# Reading a Helical Groove: A Two-Helix Binder on a Zinc-Binding Domain

Begin with Trp101 of the target. It offers a broad aromatic surface, with Trp104 and Phe112 farther along the same site. What would you set against it? The target is the reverse transcriptase zinc-binding domain-containing protein of sunflower (Helianthus annuus), perhaps one domain of it.

Target sequence: MLNLEIESINGMSIGFSPIRRGVPFSDCLCSRCGMGAEDPDHIFIGCLWARSIWWSILVWMRISFPVDIVNINELMVYIHKQPGSSRWKRVVYTVALATIWRLWNARNEMIFNGRFIPVSSTVDLIKEDAFLWLNNRSNIKSLSWENWGMFDISCLM

The binder is a 92-residue miniprotein. Helix 1 and helix 2 carry its contacts, with a short loop between them. In the starting design, helix 2 sets Phe48, Met52 and Gln55 against the target's Trp101, while helix 1 runs Leu31, Leu35 and Phe38 along a greasy strip that includes the target's Ile100 and Met76.

Starting design: MRRRRRRRRRRRRRRRRRRRLRRQMRQFFALIKILYKFAEDEDDFEDFFEEMLKQLFKMAFGDDDDDEDLYKEYKKQFKKLMKELKKQKKKK

Backbone model:
Amino acid sequence: MLNLEIESINGMSIGFSPIRRGVPFSDCLCSRCGMGAEDPDHIFIGCLWARSIWWSILVWMRISFPVDIVNINELMVYIHKQPGSSRWKRVVYTVALATIWRLWNARNEMIFNGRFIPVSSTVDLIKEDAFLWLNNRSNIKSLSWENWGMFDISCLM
Amino acid sequence: MRRRRRRRRRRRRRRRRRRRLRRQMRQFFALIKILYKFAEDEDDFEDFFEEMLKQLFKMAFGDDDDDEDLYKEYKKQFKKLMKELKKQKKKK
């Protein structure tokens, strides 16, 4: 039943033909979700996988996730407009860059090495990268890892 | 025979990786153009994206020398774009 349903359902398996298996189907579509075009808007915010990571990161920073945004430029405007001190805004921008870095890195790992990096691992790496990047700046070296985990940056406010 | 198959397989794999890299490079440059307007420090931004470029090549080709000319080509394009973006931002 299940095998026949896959092969016999009304030509829905049109892209499942042996000939189409040789077509670079995966080269044309998102390597993480299998849907959508490979453009910056899908890669960095439109993909459900990418949206899961942004949700986790924004919640951690206590920023509301903008459900209706699917364009990377609009996302960056939204993040840039969040109220806060100039130091707070610098931290948030650094985290956003680290998120974009890790979204892109995880896609490239799948494309070139076939390695799937889970959402939780990606979120952990983002927090680590942003922490290290911020600690390389003179005015932010007082951040502790413990406070960072709770996104406690009150010393910068 | 066996040796010829290995060489054919390696050539096809390398060609696929180069094609994939070129696609990723288009996305890389598009991303820079979008994000640059939000950068507070243009030199930190440039350093960040130069490291992204290095890591992309390391991921795509590992440590072998046969991708060096392609890396140099894209690094040159990257430096040219950064120079142009810095110039445009100064005019504003």

Every structure and outcome here is computed: you are reading predicted shifts in binding, not measured ones. Each variant is built on the reference, the best design so far, and its edits are carried forward only if it is predicted to bind better.

## Phe48 and the aromatic wall

Problem: What verdict would you give F48V + A60D for binding the target? Both positions are on helix 2. Phe48 packs against the target's Leu97, Trp101 and Trp133; Ala60 rests on its Phe112.

Solution: Unfavourable; predicted binding goes down, and the reference stays. Val48 keeps only Trp133, and Asp60 holds no steady contact. Probably the smaller Val covers too little of the wall, though Asp60 may share the blame.

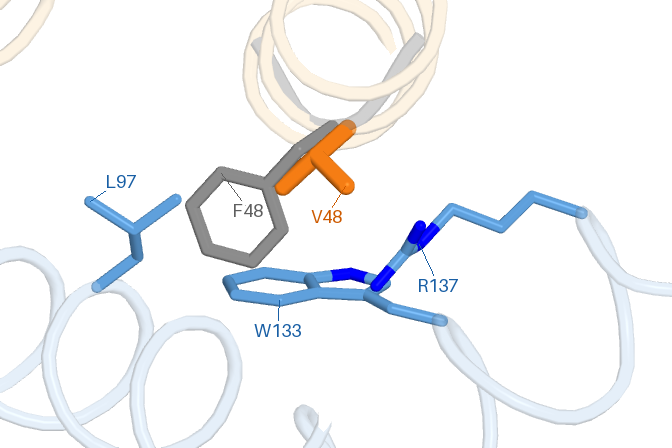
Close-up of F48V near the target's Leu97, Trp133 and Arg137, with the old binder laid onto the new pose; old side chain gray, new one orange, target residues blue. Only one of the repeated predictions is pictured each time, with dashes for its possible hydrogen bonds; only those that persist from model to model count as bonds in the text.

Problem: Is the L35H + F38Y variant a weaker or stronger partner for the target? On helix 1, Leu35 packs on the target's Met76 and Ile100, and Phe38 on Met76, Val77, His80 and Tyr93.

Solution: Much weaker, it appears from the prediction; the reference stands. The model settles on no dependable pose, so there are no new contacts to read. A plausible reason is that polar groups are poorly suited to this greasy strip, but the pair cannot be separated.

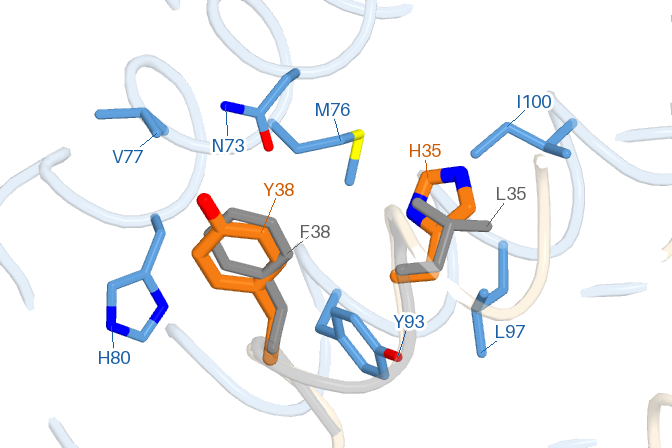
Close-up of L35H + F38Y with the target's Met76, Val77, His80, Tyr93 and Ile100 among the residues drawn.

Problem: What does L21D + F48Y do to the strength of the complex? Leu21, on helix 1, only grazes the target's Phe112. Phe48 is as before, against Leu97, Trp101 and Trp133.

Solution: Weakens it, by prediction, so the reference is unchanged. The pose shifts. Tyr48 keeps Leu97 and Trp133, loses Trp101, and hydrogen-bonds to the backbone of the target's Ala98; Asp21 finds no steady partner. Contacts gained by Leu35 and Asp47 don't rescue it, and the contacts don't say which edit costs more.

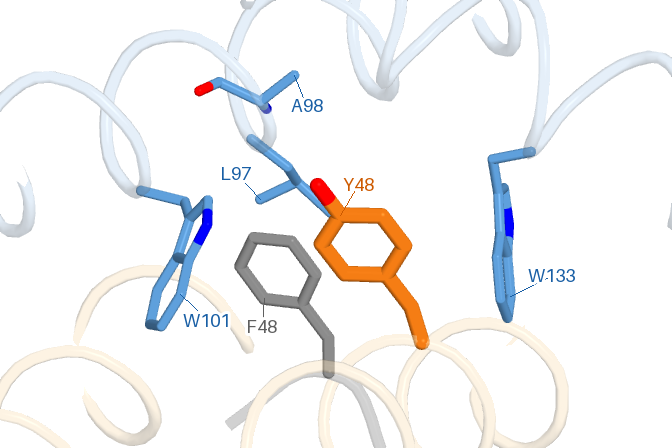
Close-up of F48Y with the target's Leu97, Ala98, Trp101 and Trp133.

## The Phe112 edge and its neighbours

Problem: What verdict would you give R17N + L21Q for binding the target? Both residues sit on helix 1. Arg17 brushes the target's Phe112 and Asn113, and Leu21 brushes Phe112.

Solution: Neutral; predicted binding is flat, and the reference stays. Asn17 and Gln21 still just graze Phe112. With so little contact to begin with, there was probably little to lose.

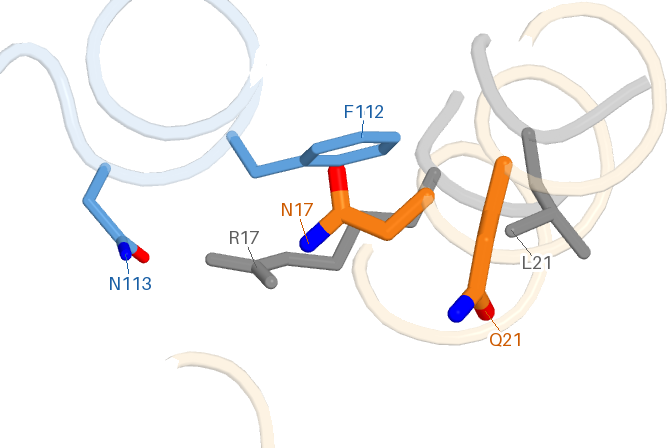
Close-up of R17N + L21Q with the target's Phe112 and Asn113.

Problem: Is the A39V + M52Y variant a weaker or stronger partner for the target? Ala39, in the loop, lightly touches the target's Tyr93. Met52, on helix 2, packs on Trp101 and Trp104.

Solution: Apparently neither, as modelled; the reference holds. Val39 still lightly touches Tyr93. Tyr52 keeps Trp101 but gives up Trp104, while the binder's Gln27 gains a hydrogen bond to the target's Arg107. Tyr is aromatic too, which may be why it still suits Trp101.

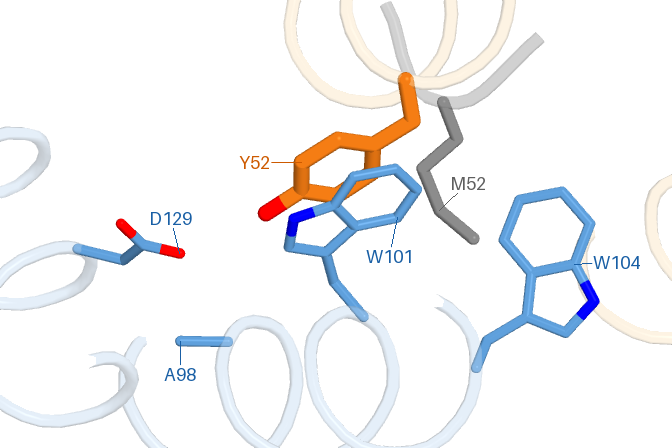
Close-up of M52Y with the target's Ala98, Trp101, Trp104 and Asp129.

Problem: What does L31Q + F48Y do to the strength of the complex? Leu31, on helix 1, packs on the target's Phe44 and Ile100. Phe48 meets Leu97, Trp101 and Trp133.

Solution: Nothing notable is predicted, and the reference is kept. Gln31 retains Phe44 but not Ile100. Tyr48 again trades Trp101 for a hydrogen bond to the backbone of Ala98, and the binder's Asp44 gains one to Trp133. These gains may offset the losses. Notice that Tyr48 has now appeared in both a weaker variant and an even one, so its partner edits matter.

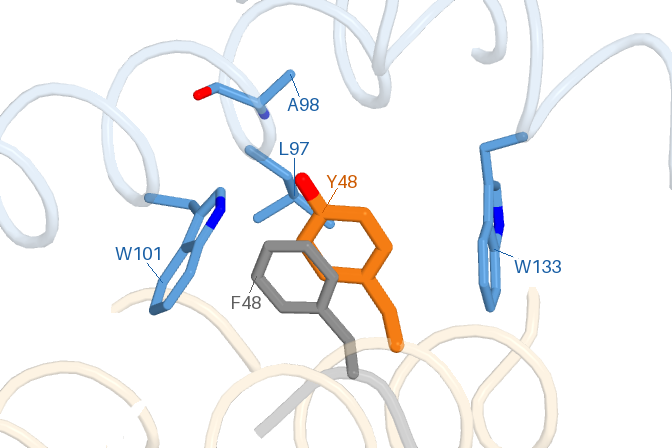
Close-up of F48Y with the target's Leu97, Ala98, Trp101 and Trp133.

Problem: What verdict would you give L21P + A60G for binding the target? Leu21 grazes Phe112 from helix 1, and Ala60 packs on the same target residue from helix 2.

Solution: Neutral; predicted binding is flat, so the reference remains. Neither Pro21 nor Gly60 holds a steady contact. New contacts elsewhere, such as Gln27 to the target's Arg107, may compensate for two small losses.

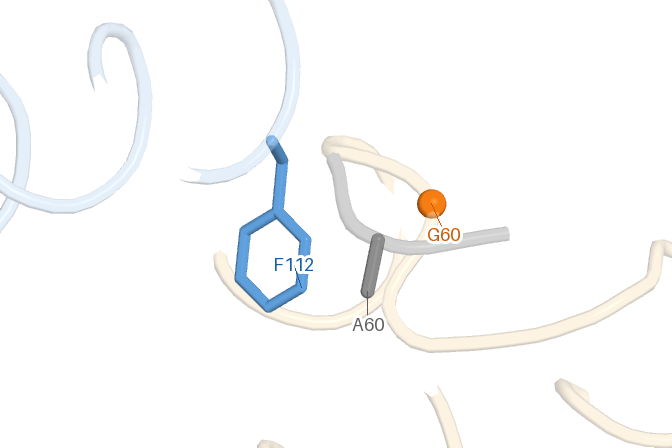
Close-up of A60G beside the target's Phe112.

## From Arg107 to the Met76 pocket

Problem: Is the Q27D + M52L variant a weaker or stronger partner for the target? Gln27, on helix 1, hydrogen-bonds to the backbone of the target's Glu38 and packs on Ile43. Met52, on helix 2, packs on Trp101 and Trp104.

Solution: Weaker, it appears from the prediction; the reference stays. Asp27 forms a salt bridge with the target's Arg107 and packs on Pro40 and Trp104, but its link to Glu38 is gone. Leu52 keeps only Trp101, and Phe48 loses Leu97. One new charge pair seemingly doesn't cover those losses.

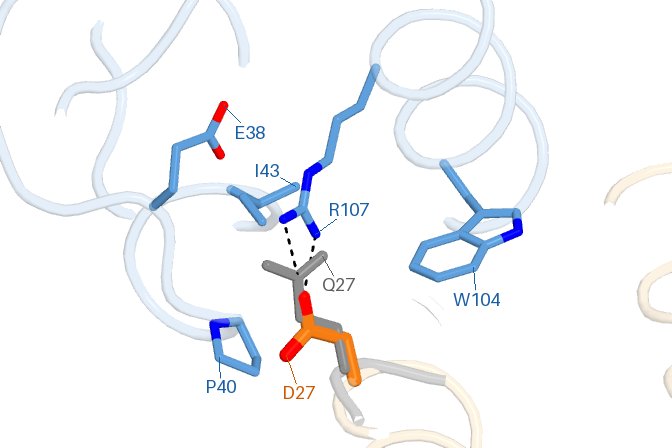
Close-up of Q27D with the target's Glu38, Pro40, Ile43, Trp104 and Arg107.

Problem: What does F38M + M59N do to the strength of the complex? On helix 1, Phe38 packs on the target's Met76, Val77, His80 and Tyr93. On helix 2, Met59 packs on Asn108, Glu109 and Phe112.

Solution: Weakens it, the model predicts, and the reference is retained. Met38 keeps Met76 and His80 only, and Asn59 merely skims its neighbours. Both edits reduce greasy contact, a likely reason, but they came together.

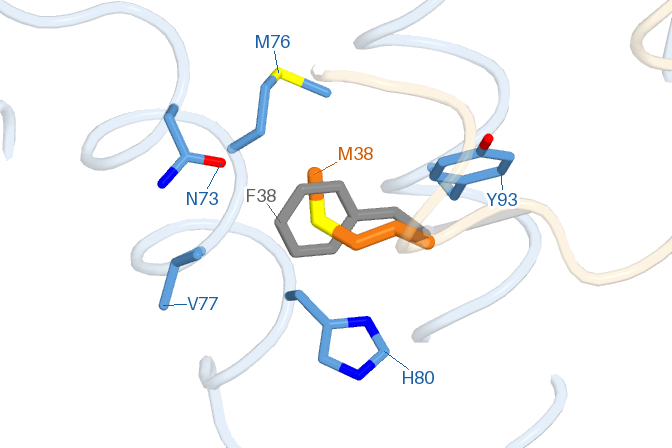
Close-up of F38M with the target's Asn73, Met76, Val77, His80 and Tyr93.

Problem: What verdict would you give L21T + F38M for binding the target? Leu21 grazes Phe112; Phe38 fills the same Met76 pocket as before.

Solution: Unfavourable; predicted binding goes down, and the reference is untouched. The pose shifts, Thr21 still grazes Phe112, and Met38 holds Met76 and Tyr93. F38M now sits in two weaker variants with different partners. That hints, without proving, that the pocket prefers an aromatic ring.

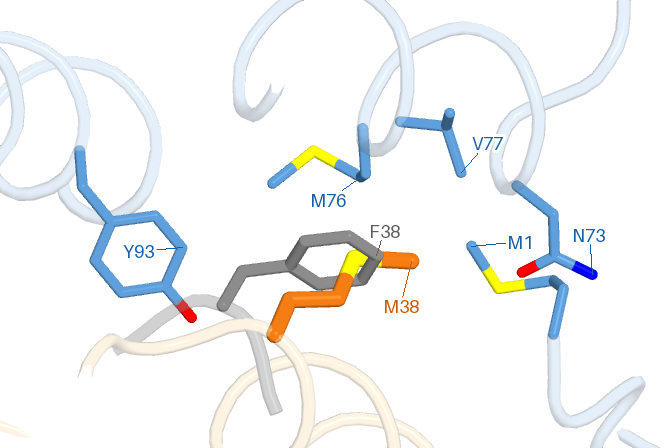
Close-up of F38M with the target's Met76, Val77 and Tyr93 among the residues drawn, the old binder laid onto the new pose.

## The loop, position 59 and Leu35

Problem: Is the E40D + M59D variant a weaker or stronger partner for the target? Glu40, in the loop, makes a salt bridge with the target's Arg90. Met59, on helix 2, packs on Asn108, Glu109 and Phe112.

Solution: Stronger, it appears from the prediction, and both edits join the reference. Yet neither new Asp holds a steady contact. The binder's Asp47 does gain a salt bridge with the target's Arg137, which may help, but the contacts don't fully explain the result.

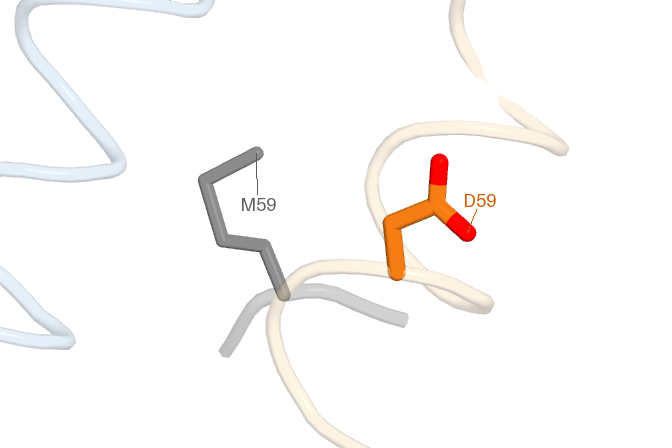
Close-up of M59D, the old binder laid onto the new pose, with no target residue close enough to be drawn.

Problem: What does R16Y + L35Q do to the strength of the complex? Both are on helix 1. Arg16 has no steady contact. In the new reference, Leu35 packs on the target's Met76, Leu97 and Ile100, and its backbone hydrogen-bonds to Tyr93.

Solution: Weakens it greatly, by prediction; the reference stays. No trustworthy placement emerges. The likely reason is that a polar Gln sits badly among greasy neighbours, though R16Y came with it.

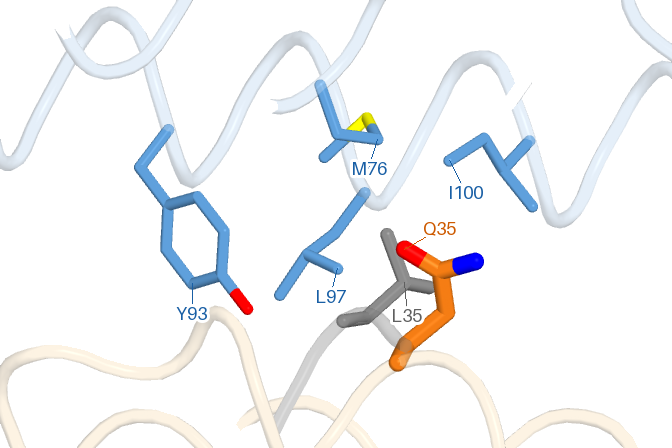
Close-up of L35Q with the target's Met76, Tyr93, Leu97 and Ile100.

Problem: What verdict would you give R20N + F48N for binding the target? Arg20, on helix 1, packs on the target's Ile111 and Phe112. Phe48, on helix 2, packs on Leu97 and Trp133 in this reference.

Solution: Strongly unfavourable; predicted binding drops far, and the reference remains. Asn20 keeps both its contacts, whereas Asn48 only skims Leu97, Trp133 and Arg137. Asp47 also loses its salt bridge with Arg137. A small polar side chain is probably a poor stand-in for Phe at 48.

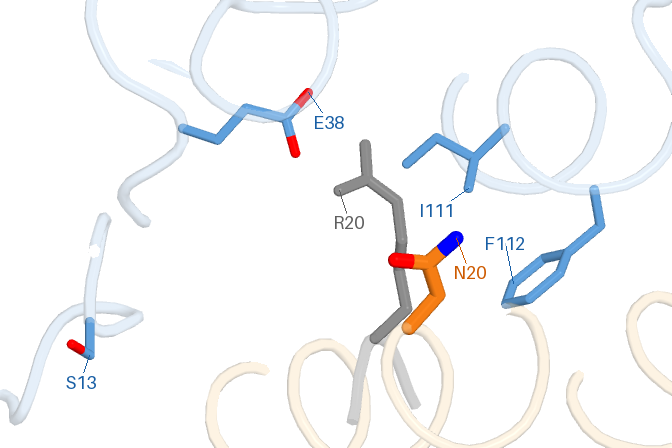
Close-up of R20N with the target's Ser13, Glu38, Ile111 and Phe112.

Problem: Is the R20K + L35R variant a weaker or stronger partner for the target? Arg20 packs on Ile111 and Phe112; Leu35 packs on Met76, Leu97 and Ile100.

Solution: Far weaker, it appears from the model, so the reference stands. Once more the pose cannot be relied on. R20K preserves the positive charge, so the charge newly placed at 35 is the likelier culprit, though this remains an inference.

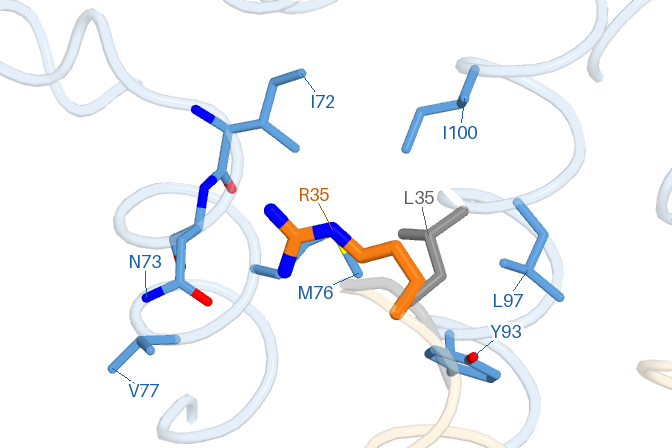
Close-up of L35R with the target's Met76, Leu97 and Ile100 among the residues drawn, the variant laid onto the earlier design's pose.

## Trp104, Asn105 and the return to Trp101

Problem: What does Q24L + F48A do to the strength of the complex? Gln24, on helix 1, packs on the target's Trp104, Asn108 and Phe112 and hydrogen-bonds to Arg107. Phe48 packs on Leu97 and Trp133.

Solution: Weakens it, by prediction; the reference is unchanged. Leu24 keeps Trp104 and Phe112 but cannot replace the side-chain hydrogen bond. Ala48 reaches only Trp133. Lost bulk at 48 probably contributes.

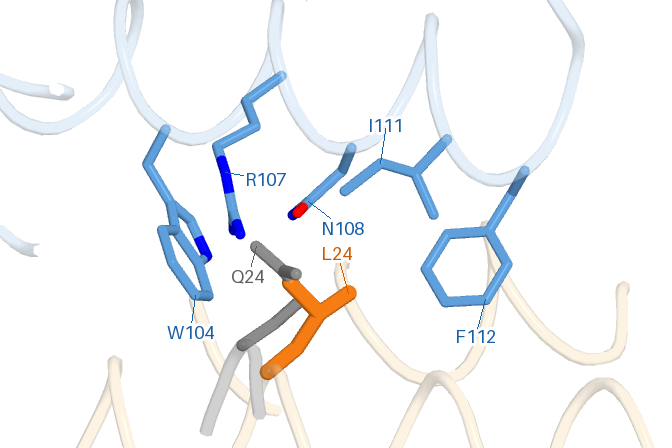
Close-up of Q24L with the target's Trp104, Arg107, Asn108, Ile111 and Phe112.

Problem: What verdict would you give Q55S + D59I for binding the target? Both are on helix 2. Gln55 packs on Trp101, and Asp59 has no steady contact.

Solution: Favourable; predicted binding goes up, and both edits enter the reference. The pose shifts. Ser55 keeps Trp101 and adds a hydrogen bond to the target's Asn105. Ile59 packs on Asn105, Asn108, Glu109 and Phe112, and its backbone hydrogen-bonds to Asn113. A greasy side chain probably suits Phe112 better than a charged one, but the two edits share the credit.

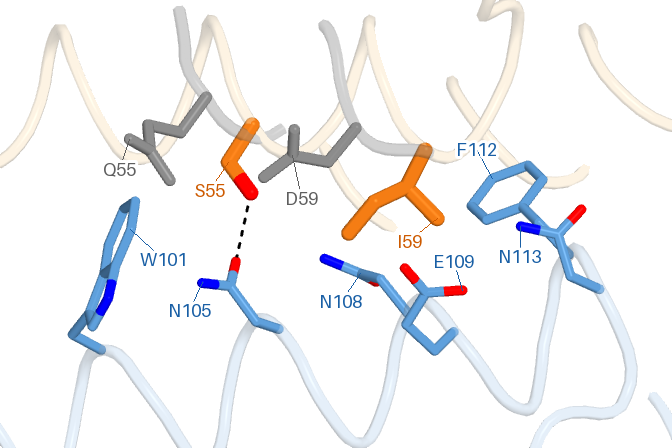
Close-up of Q55S + D59I with the target's Trp101, Asn105, Asn108, Glu109, Phe112 and Asn113, the old binder laid onto the new pose.

Problem: Is the R20I + Q27E variant a weaker or stronger partner for the target? On helix 1, Arg20 packs on Ile111 and Phe112, while Gln27 hydrogen-bonds to the backbone of Glu38 and packs on Asp39 and Ile43.

Solution: Apparently neither, in the prediction; the reference holds. Ile20 keeps Phe112. Glu27 swaps its old contacts for a salt bridge with the target's Arg107. The pose shifts, with contacts won and lost elsewhere, so the balance looks like a trade.

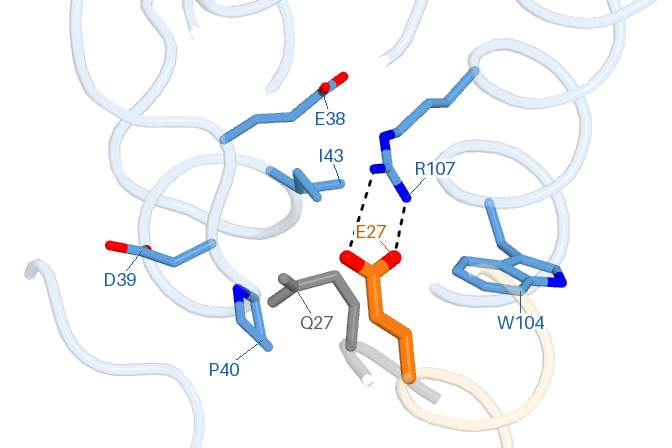
Close-up of Q27E with the target's Glu38, Asp39, Pro40, Ile43, Trp104 and Arg107.

Problem: What does F48L + A60G do to the strength of the complex? Both are on helix 2. Phe48 again packs on Leu97, Trp101 and Trp133, and Ala60 on Phe112.

Solution: Weakens it, by prediction, and the reference stays. Leu48 loses Trp101, as does the binder's Glu51, and Gly60 only grazes Phe112. Since A60G also appeared in an even variant, F48L is the likelier cost, although the background differed.

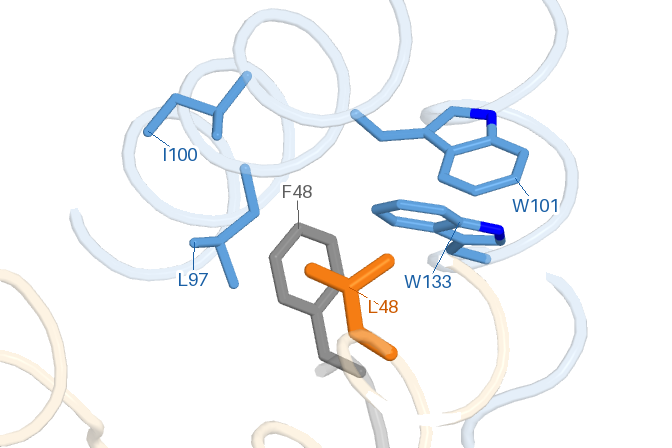
Close-up of F48L with the target's Leu97, Ile100, Trp101 and Trp133.

## The design that stands

The overall best is the variant that brought in Ser55 and Ile59. Relative to the starting design it carries E40D + Q55S + M59I, and it is predicted to bind far better.

Final design: MRRRRRRRRRRRRRRRRRRRLRRQMRQFFALIKILYKFADDEDDFEDFFEEMLKSLFKIAFGDDDDDEDLYKEYKKQFKKLMKELKKQKKKK

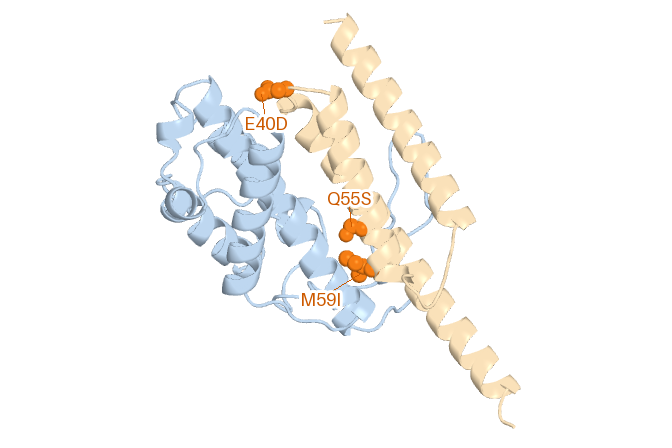
The whole final complex, target pale blue and binder pale orange, with the side chains that differ from the start as orange spheres.

## What this target wants from a binder

The predictions favor a greasy, well-filled core. At 35, keep Leu against the target's Met76 and Ile100: His, Gln and Arg each came with a steep predicted loss, always beside another edit. At 48, keep Phe for Leu97, Trp101 and Trp133. Val, Leu, Ala and Asn all accompanied losses; Tyr gave one loss and one even result. At 38, Phe looks better than Met, while Tyr was tried only alongside L35H.

Position 59 can use a greasy residue such as Ile near Phe112, but Asp there also came with a gain, so the rule is loose. Ser at 55 can pair with Asn105, though its own share is unproven. At 27, Gln reaching Glu38 or Glu reaching Arg107 seems workable; Asp is doubtful.

The rim, at 17 and 21, looks more forgiving, although Asp and Thr at 21 appeared in weaker variants. Above all, avoid polar or charged groups at 35 and lost bulk at 48.